Target, a nucleotidyltransferase family protein from Bacteroidota: MIPQQAAIQHYFGSQPVQKAYLFGSQARGEATTDSDIDILVELEPMVSLFDFVRMKLQLEDLLHLSVDLVSANGLSPHVKPYIDQDKMLIYEKTAN

Starting design, a 77-residue minibinder: QEYSEDELLRAGAKMIIKPIERDYGVLEKAGLKEDLERFRKAVEEVKRKIEEEPLEALAAALEIKEKVGETLEKAYQ

The target site includes a largely hydrophobic helix face (F50, F52, V53, L57), strands bearing F23, V70 and the acidic D38 and D68, and a loop and helix around H78. The binder meets it mainly through helix 1, with additional contacts from its opening loop and helix 3. All structures and binding effects here come from computation, not from experiments. Each step is compared with the running best, initially the starting design.

## Step 1: Y3L, V26E

Binder Y3 lies against target R54, L57 and Q58, hydrogen bonding to D61 and the backbone of L57 and Q58. Binder V26 touches target H78. Do these swaps leave binding increased, decreased or unchanged?

Prediction: Greatly decreased. The model cannot place the binder reliably. Losing tyrosine's ring and hydroxyl may be responsible, though the added charge could contribute.

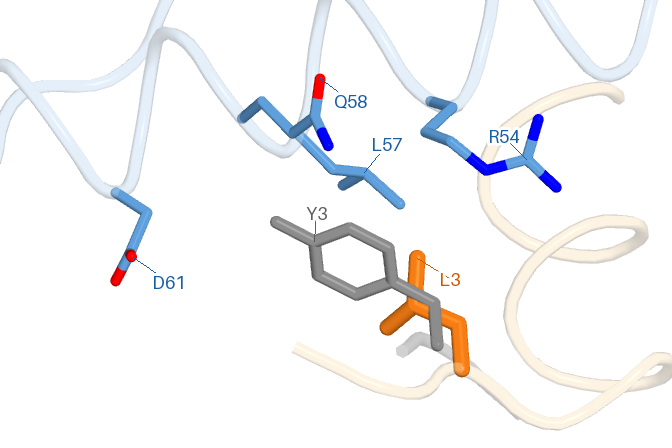
Y3L beside target R54, L57, Q58 and D61, with the old side chain gray, the new one orange and target residues blue. In every panel, a dashed line is a polar contact in that particular model; only those that persist from model to model count as bonds in the text.

## Step 2: L58F

Binder L58, in helix 3, grazes target L49. Is the L58F variant predicted to bind more strongly?

Prediction: No, it appears to bind more weakly. Phenylalanine rests against target L49 and F50, so the contacts alone do not explain the loss.

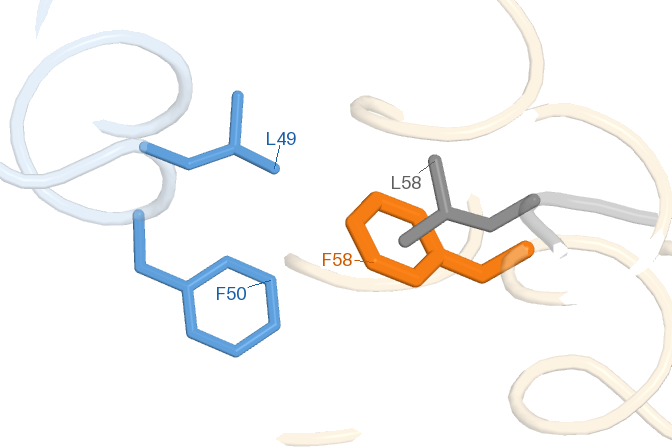
L58F with target L49 and F50.

## Step 3: D23S, L58F

Binder D23, in helix 1, skims target S76 and V79, while binder L58 grazes target L49. Does this pair improve binding?

Prediction: No, it is expected to bind worse. Serine brushes only target V79, phenylalanine meets target L49, and binder L8 gains target V53. Both L58F variants lose ground, suggesting that the ring fits poorly.

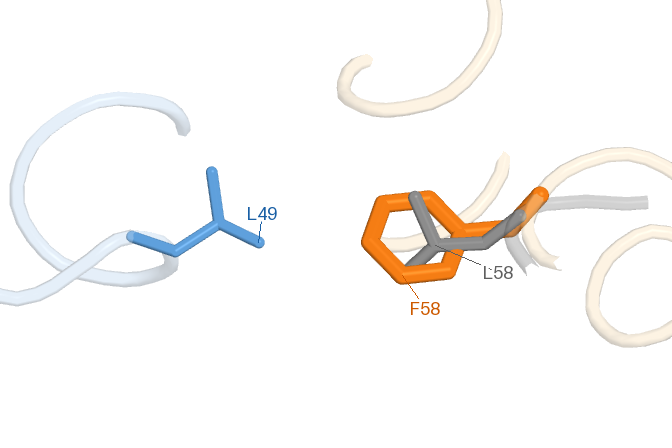
L58F beside target L49.

## Step 4: L9G, K29V, Y76W

Binder L9 touches target F50, binder K29 brushes target Y82, and binder Y76 leans on target H78. Does binding drop with these swaps?

Prediction: Yes, it drops. Tryptophan keeps target H78, but glycine hardly reaches F50 and valine has no lasting partner. Binder Y3 and R22 also lose contacts. Glycine may both remove packing and loosen helix 1, though its effect is not isolated.

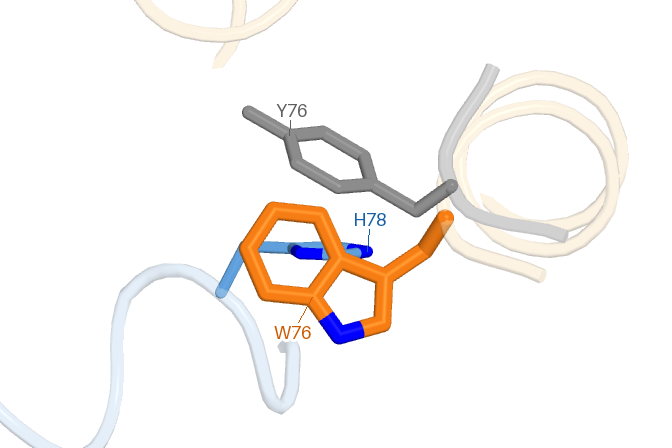
Y76W with target H78.

## Step 5: M15H

Binder M15, midway along helix 1, nestles against target F52, V53 and K56. How does M15H rate for binding?

Prediction: Very harmful, most likely. Histidine retains only target F52, and binder K18 and R22 lose their links to target D36 and F23, respectively. A rigid, polar ring probably cannot fill this greasy patch as flexible methionine does.

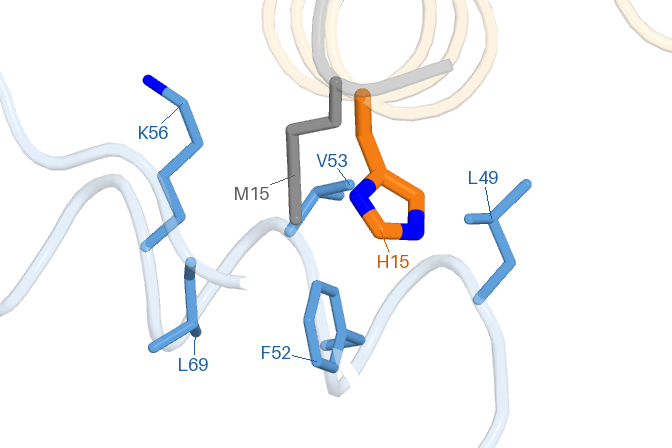
M15H among target F52, V53, K56 and L69.

## Step 6: R22K, K29V

Binder R22, in helix 1, touches target F23 and V79 and forms a salt bridge with D68. Binder K29 skims target Y82. Is binding increased, decreased or unchanged?

Prediction: Decreased. Lysine keeps the salt bridge without the packing, and valine makes no steady contact. Charge alone may be insufficient at position 22, although K29V could share the blame.

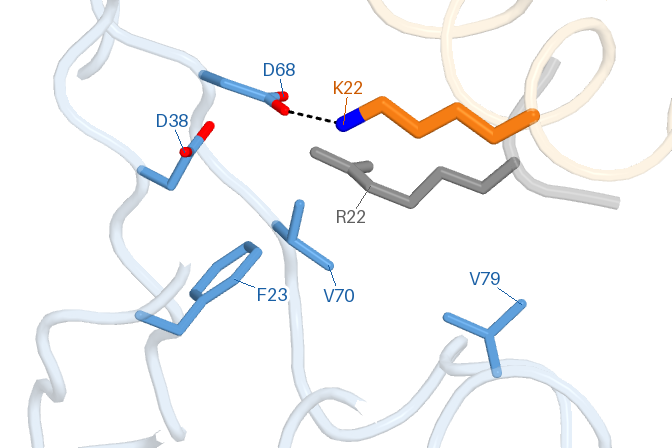
R22K near target F23, D68 and V79.

## Step 7: Q1L, Y3T, K18S

Binder Q1 grazes target Q58, binder Y3 grips the target helix around L57, and binder K18 pairs with target D36 while touching D68. Is this variant predicted to bind more strongly?

Prediction: No, it appears to bind far more weakly. No dependable binding pose emerges. Removing both the tyrosine and a charge facing acidic residues plausibly loosens two attachment points.

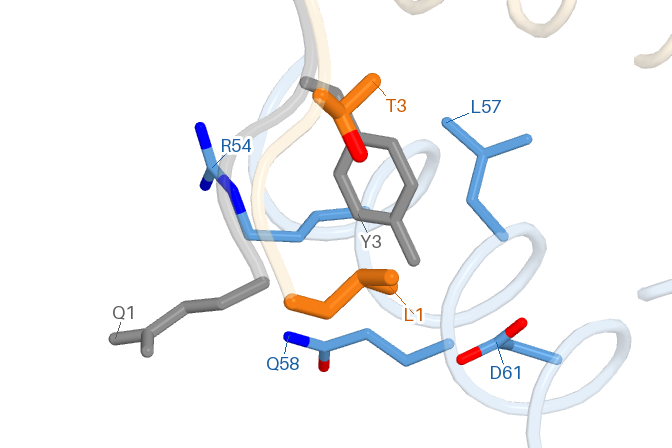
Y3T and Q1L with target R54, L57, Q58 and D61.

## Step 8: L8G, L9N

Early in helix 1, binder L8 and L9 cover target F50, and L8 also meets target R54. Do these swaps make the binder bind better?

Prediction: No, modelled binding is much worse. The binder's placement becomes uncertain. Glycine and asparagine probably offer too little hydrophobic surface, and both favor helices less than leucine does.

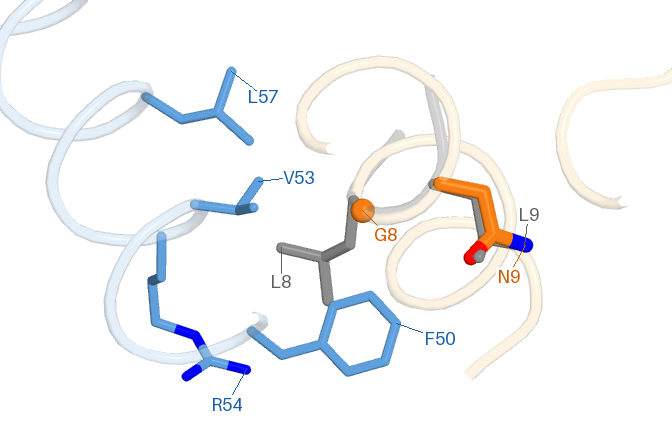
L8G and L9N laid onto the earlier design's pose, near target F50 and R54.

## Step 9: Y3H, E7Q

Binder Y3 spans target R54, L57, Q58 and D61, while binder E7 just reaches target L57. Does binding drop?

Prediction: Yes, it drops sharply. Histidine keeps target L57 and the D61 hydrogen bond, but the other packing and the backbone bonds disappear. Glutamine's contact resembles glutamate's, making the smaller ring the likelier cause.

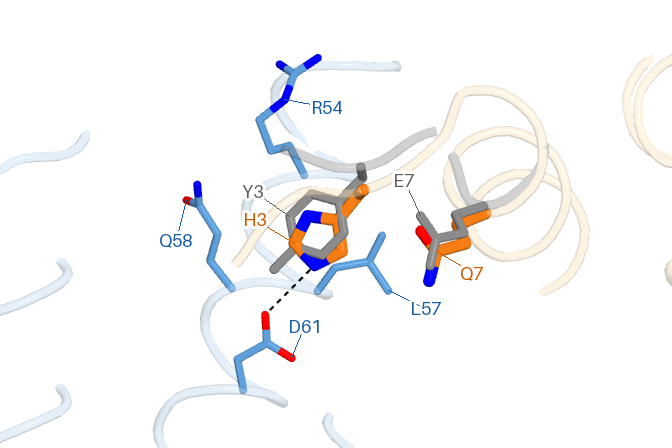
Y3H and E7Q beside target R54, L57, Q58 and D61.

## Step 10: P19V

Binder P19 sits within helix 1 without any lasting target contact. How does P19V rate for binding?

Prediction: Beneficial, most likely, and the swap joins the running best. Valine only brushes target G74. Binder K29 gains a hydrogen bond to target Y82, while binder K18 and R22 lose some packing. Proline cannot donate a backbone hydrogen bond, so the benefit may come from a more regular helix.

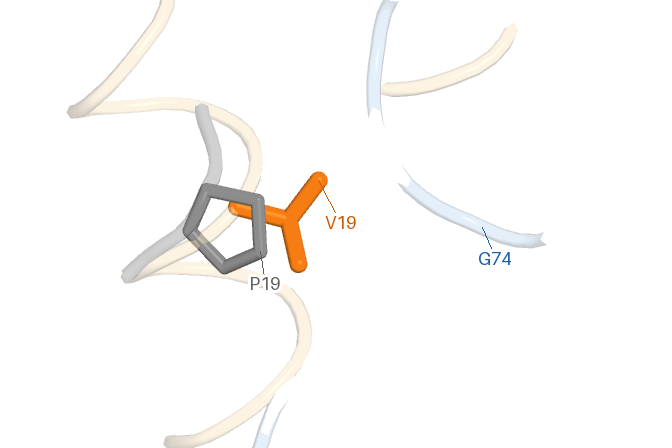
P19V with target G74.

## Step 11: R22V, D23A, Y76F

Binder R22 now pairs with target D68 and touches V79, binder D23 hydrogen bonds to target S76, and binder Y76 rests on target H78. Is binding increased, decreased or unchanged?

Prediction: Increased, and all three swaps carry forward. Valine meets target F23 and I83, alanine skims V79, and phenylalanine keeps H78. Binder K18 shifts its salt bridge from target D36 to D38 and gains F23. Hydrophobic packing at position 22 may outweigh the lost polar bonds, but no single swap can be credited.

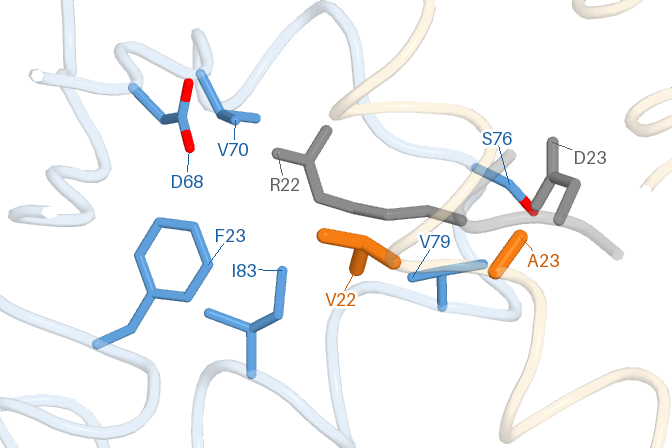
R22V and D23A among target F23, D68, S76, V79 and I83.

## Step 12: Y3Q, L8I

Binder Y3 holds the target helix from R54 to D61, and binder L8 touches target F50. Is this variant predicted to bind more strongly?

Prediction: No, it appears much weaker. Isoleucine keeps target F50, though binder L9 loses it. Glutamine retains only packing against target L57, suggesting that a flexible polar chain cannot replace the ring.

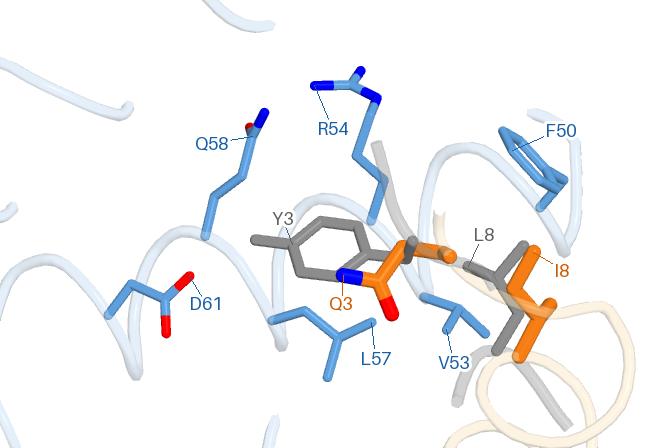
Y3Q and L8I near target F50, R54, L57 and D61.

## Step 13: K18I, F76H

Binder K18 forms a salt bridge with target D38 and lies along F23 and D68. Binder F76 touches target H78. Does this pair improve binding?

Prediction: No, it is expected to bind worse. Isoleucine keeps only target D68, while histidine still meets H78. Losing a positive charge beside two aspartates is a plausible cause, though F76H may also matter.

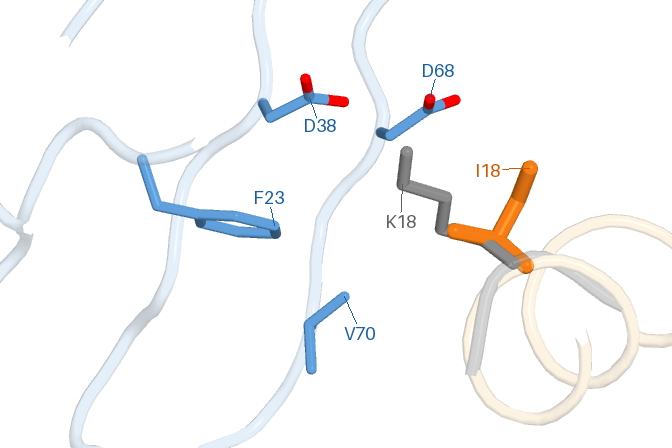
K18I with target F23, D38, D68 and V70.

## Step 14: Y3L, M15V, K29E

Binder Y3 grips the target helix around L57, binder M15 contacts target F52, V53, K56 and L69, and binder K29 grazes target Y82. Does binding drop?

Prediction: Yes, steeply. Glutamate settles against target Y82, but leucine keeps only L57 and valine only F52. The shorter side chains probably leave too much of the target helix uncovered.

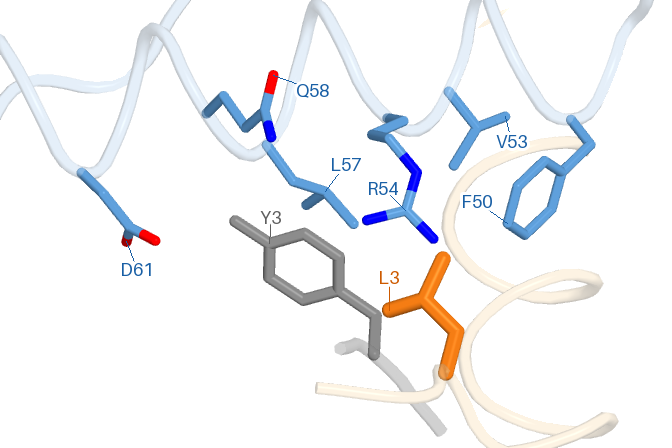
Y3L beside target R54, L57, Q58 and D61.

## Step 15: G12Y, E73R

Binder G12, in helix 1, skims target V53, and binder E73, in helix 3, hydrogen bonds to target H78. How does this pair rate for binding?

Prediction: Neutral, most likely, so the running best stays. Tyrosine reaches target L49 and V53, but arginine gives up the hydrogen bond and binder L9 loses target F50. Gains and losses may cancel.

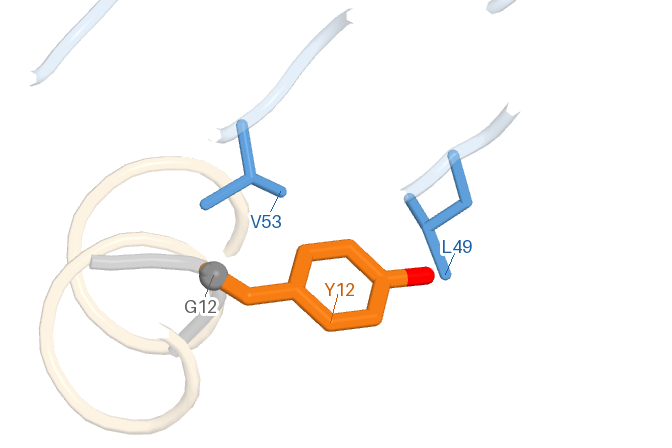
G12Y with target L49 and V53.

## Step 16: L9Y, V22L

Binder L9 rests on target F50, and binder V22 on target F23 and I83. Do these swaps leave binding increased, decreased or unchanged?

Prediction: Increased, and both enter the running best. Tyrosine keeps target F50, while leucine adds target V70 to valine's partners. Binder L58 reaches target F50, and binder K65 hydrogen bonds to the backbone of target G74. The larger side chains may fill the interface better, though their contributions cannot be separated.

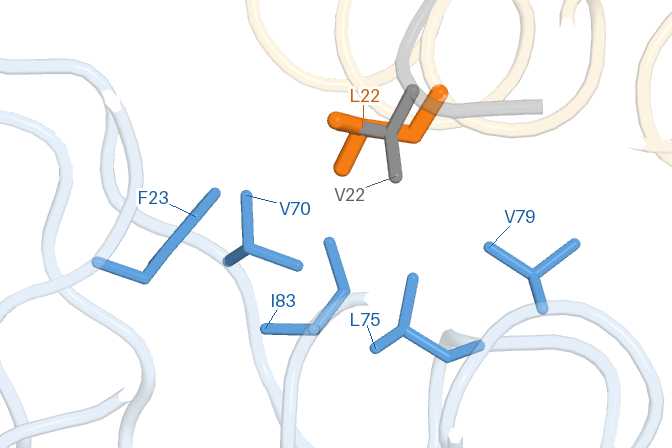
V22L among target F23, V70 and I83.

## Step 17: Y3H, L72H

Binder Y3 lies against target L57 and Q58, bonding to their backbone and to D61. Binder L72, in helix 3, brushes target S76, H78 and V79. Is this variant predicted to bind more strongly?

Prediction: No, it appears far weaker. Binder H72 settles on target H78, but binder H3 keeps only target L57 packing and the D61 bond. Binder K65 and E73 also lose hydrogen bonds. As in step 9, histidine seems a poor substitute for tyrosine.

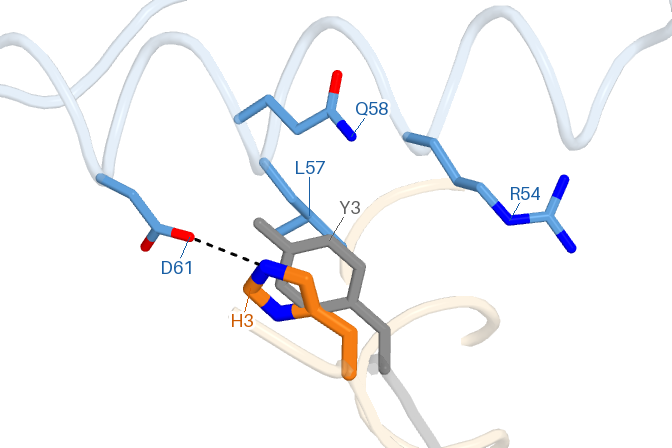
Y3H with target R54, L57, Q58 and D61.

## What does this target want from a binder?

The overall best comes from step 16 and carries L9Y, P19V, R22L, D23A and Y76F. It is predicted to bind far better than the start, with a confidently modelled interface.

Final design: QEYSEDELYRAGAKMIIKVIELAYGVLEKAGLKEDLERFRKAVEEVKRKIEEEPLEALAAALEIKEKVGETLEKAFQ

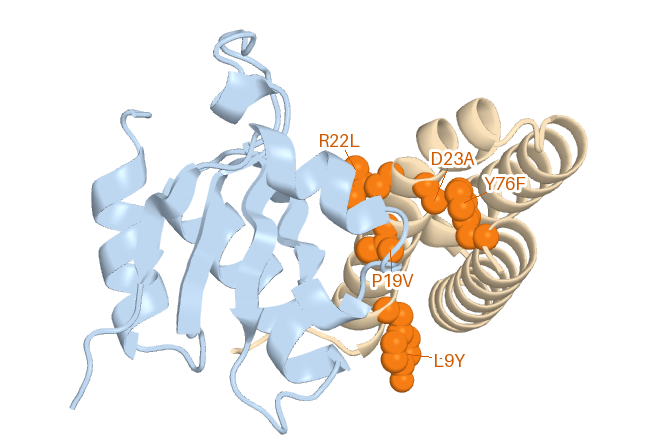
The final complex, with the target pale blue, the binder pale orange and side chains that differ from the start as orange spheres.

Along the target helix, the predictions favor tyrosine at binder position 3, combining a ring against target L57 and Q58 with a hydrogen bond to D61. Every variant replacing it fares far worse, although each includes other swaps. They also favor flexible, hydrophobic methionine at 15, and substantial side chains at 8 and 9, here leucine and tyrosine, over target F50.

Toward the strands, they favor a positive charge at binder position 18 for target D38 and D68, and an aliphatic residue at 22 for target F23, V70 and I83. Binder E73 and F76 supply a hydrogen bond and an aromatic partner for target H78.

The predictions argue against proline at binder position 19, phenylalanine at 58, histidine at 15, and glycine or small polar residues at 8 and 9. Extra contacts alone do not guarantee better predicted binding.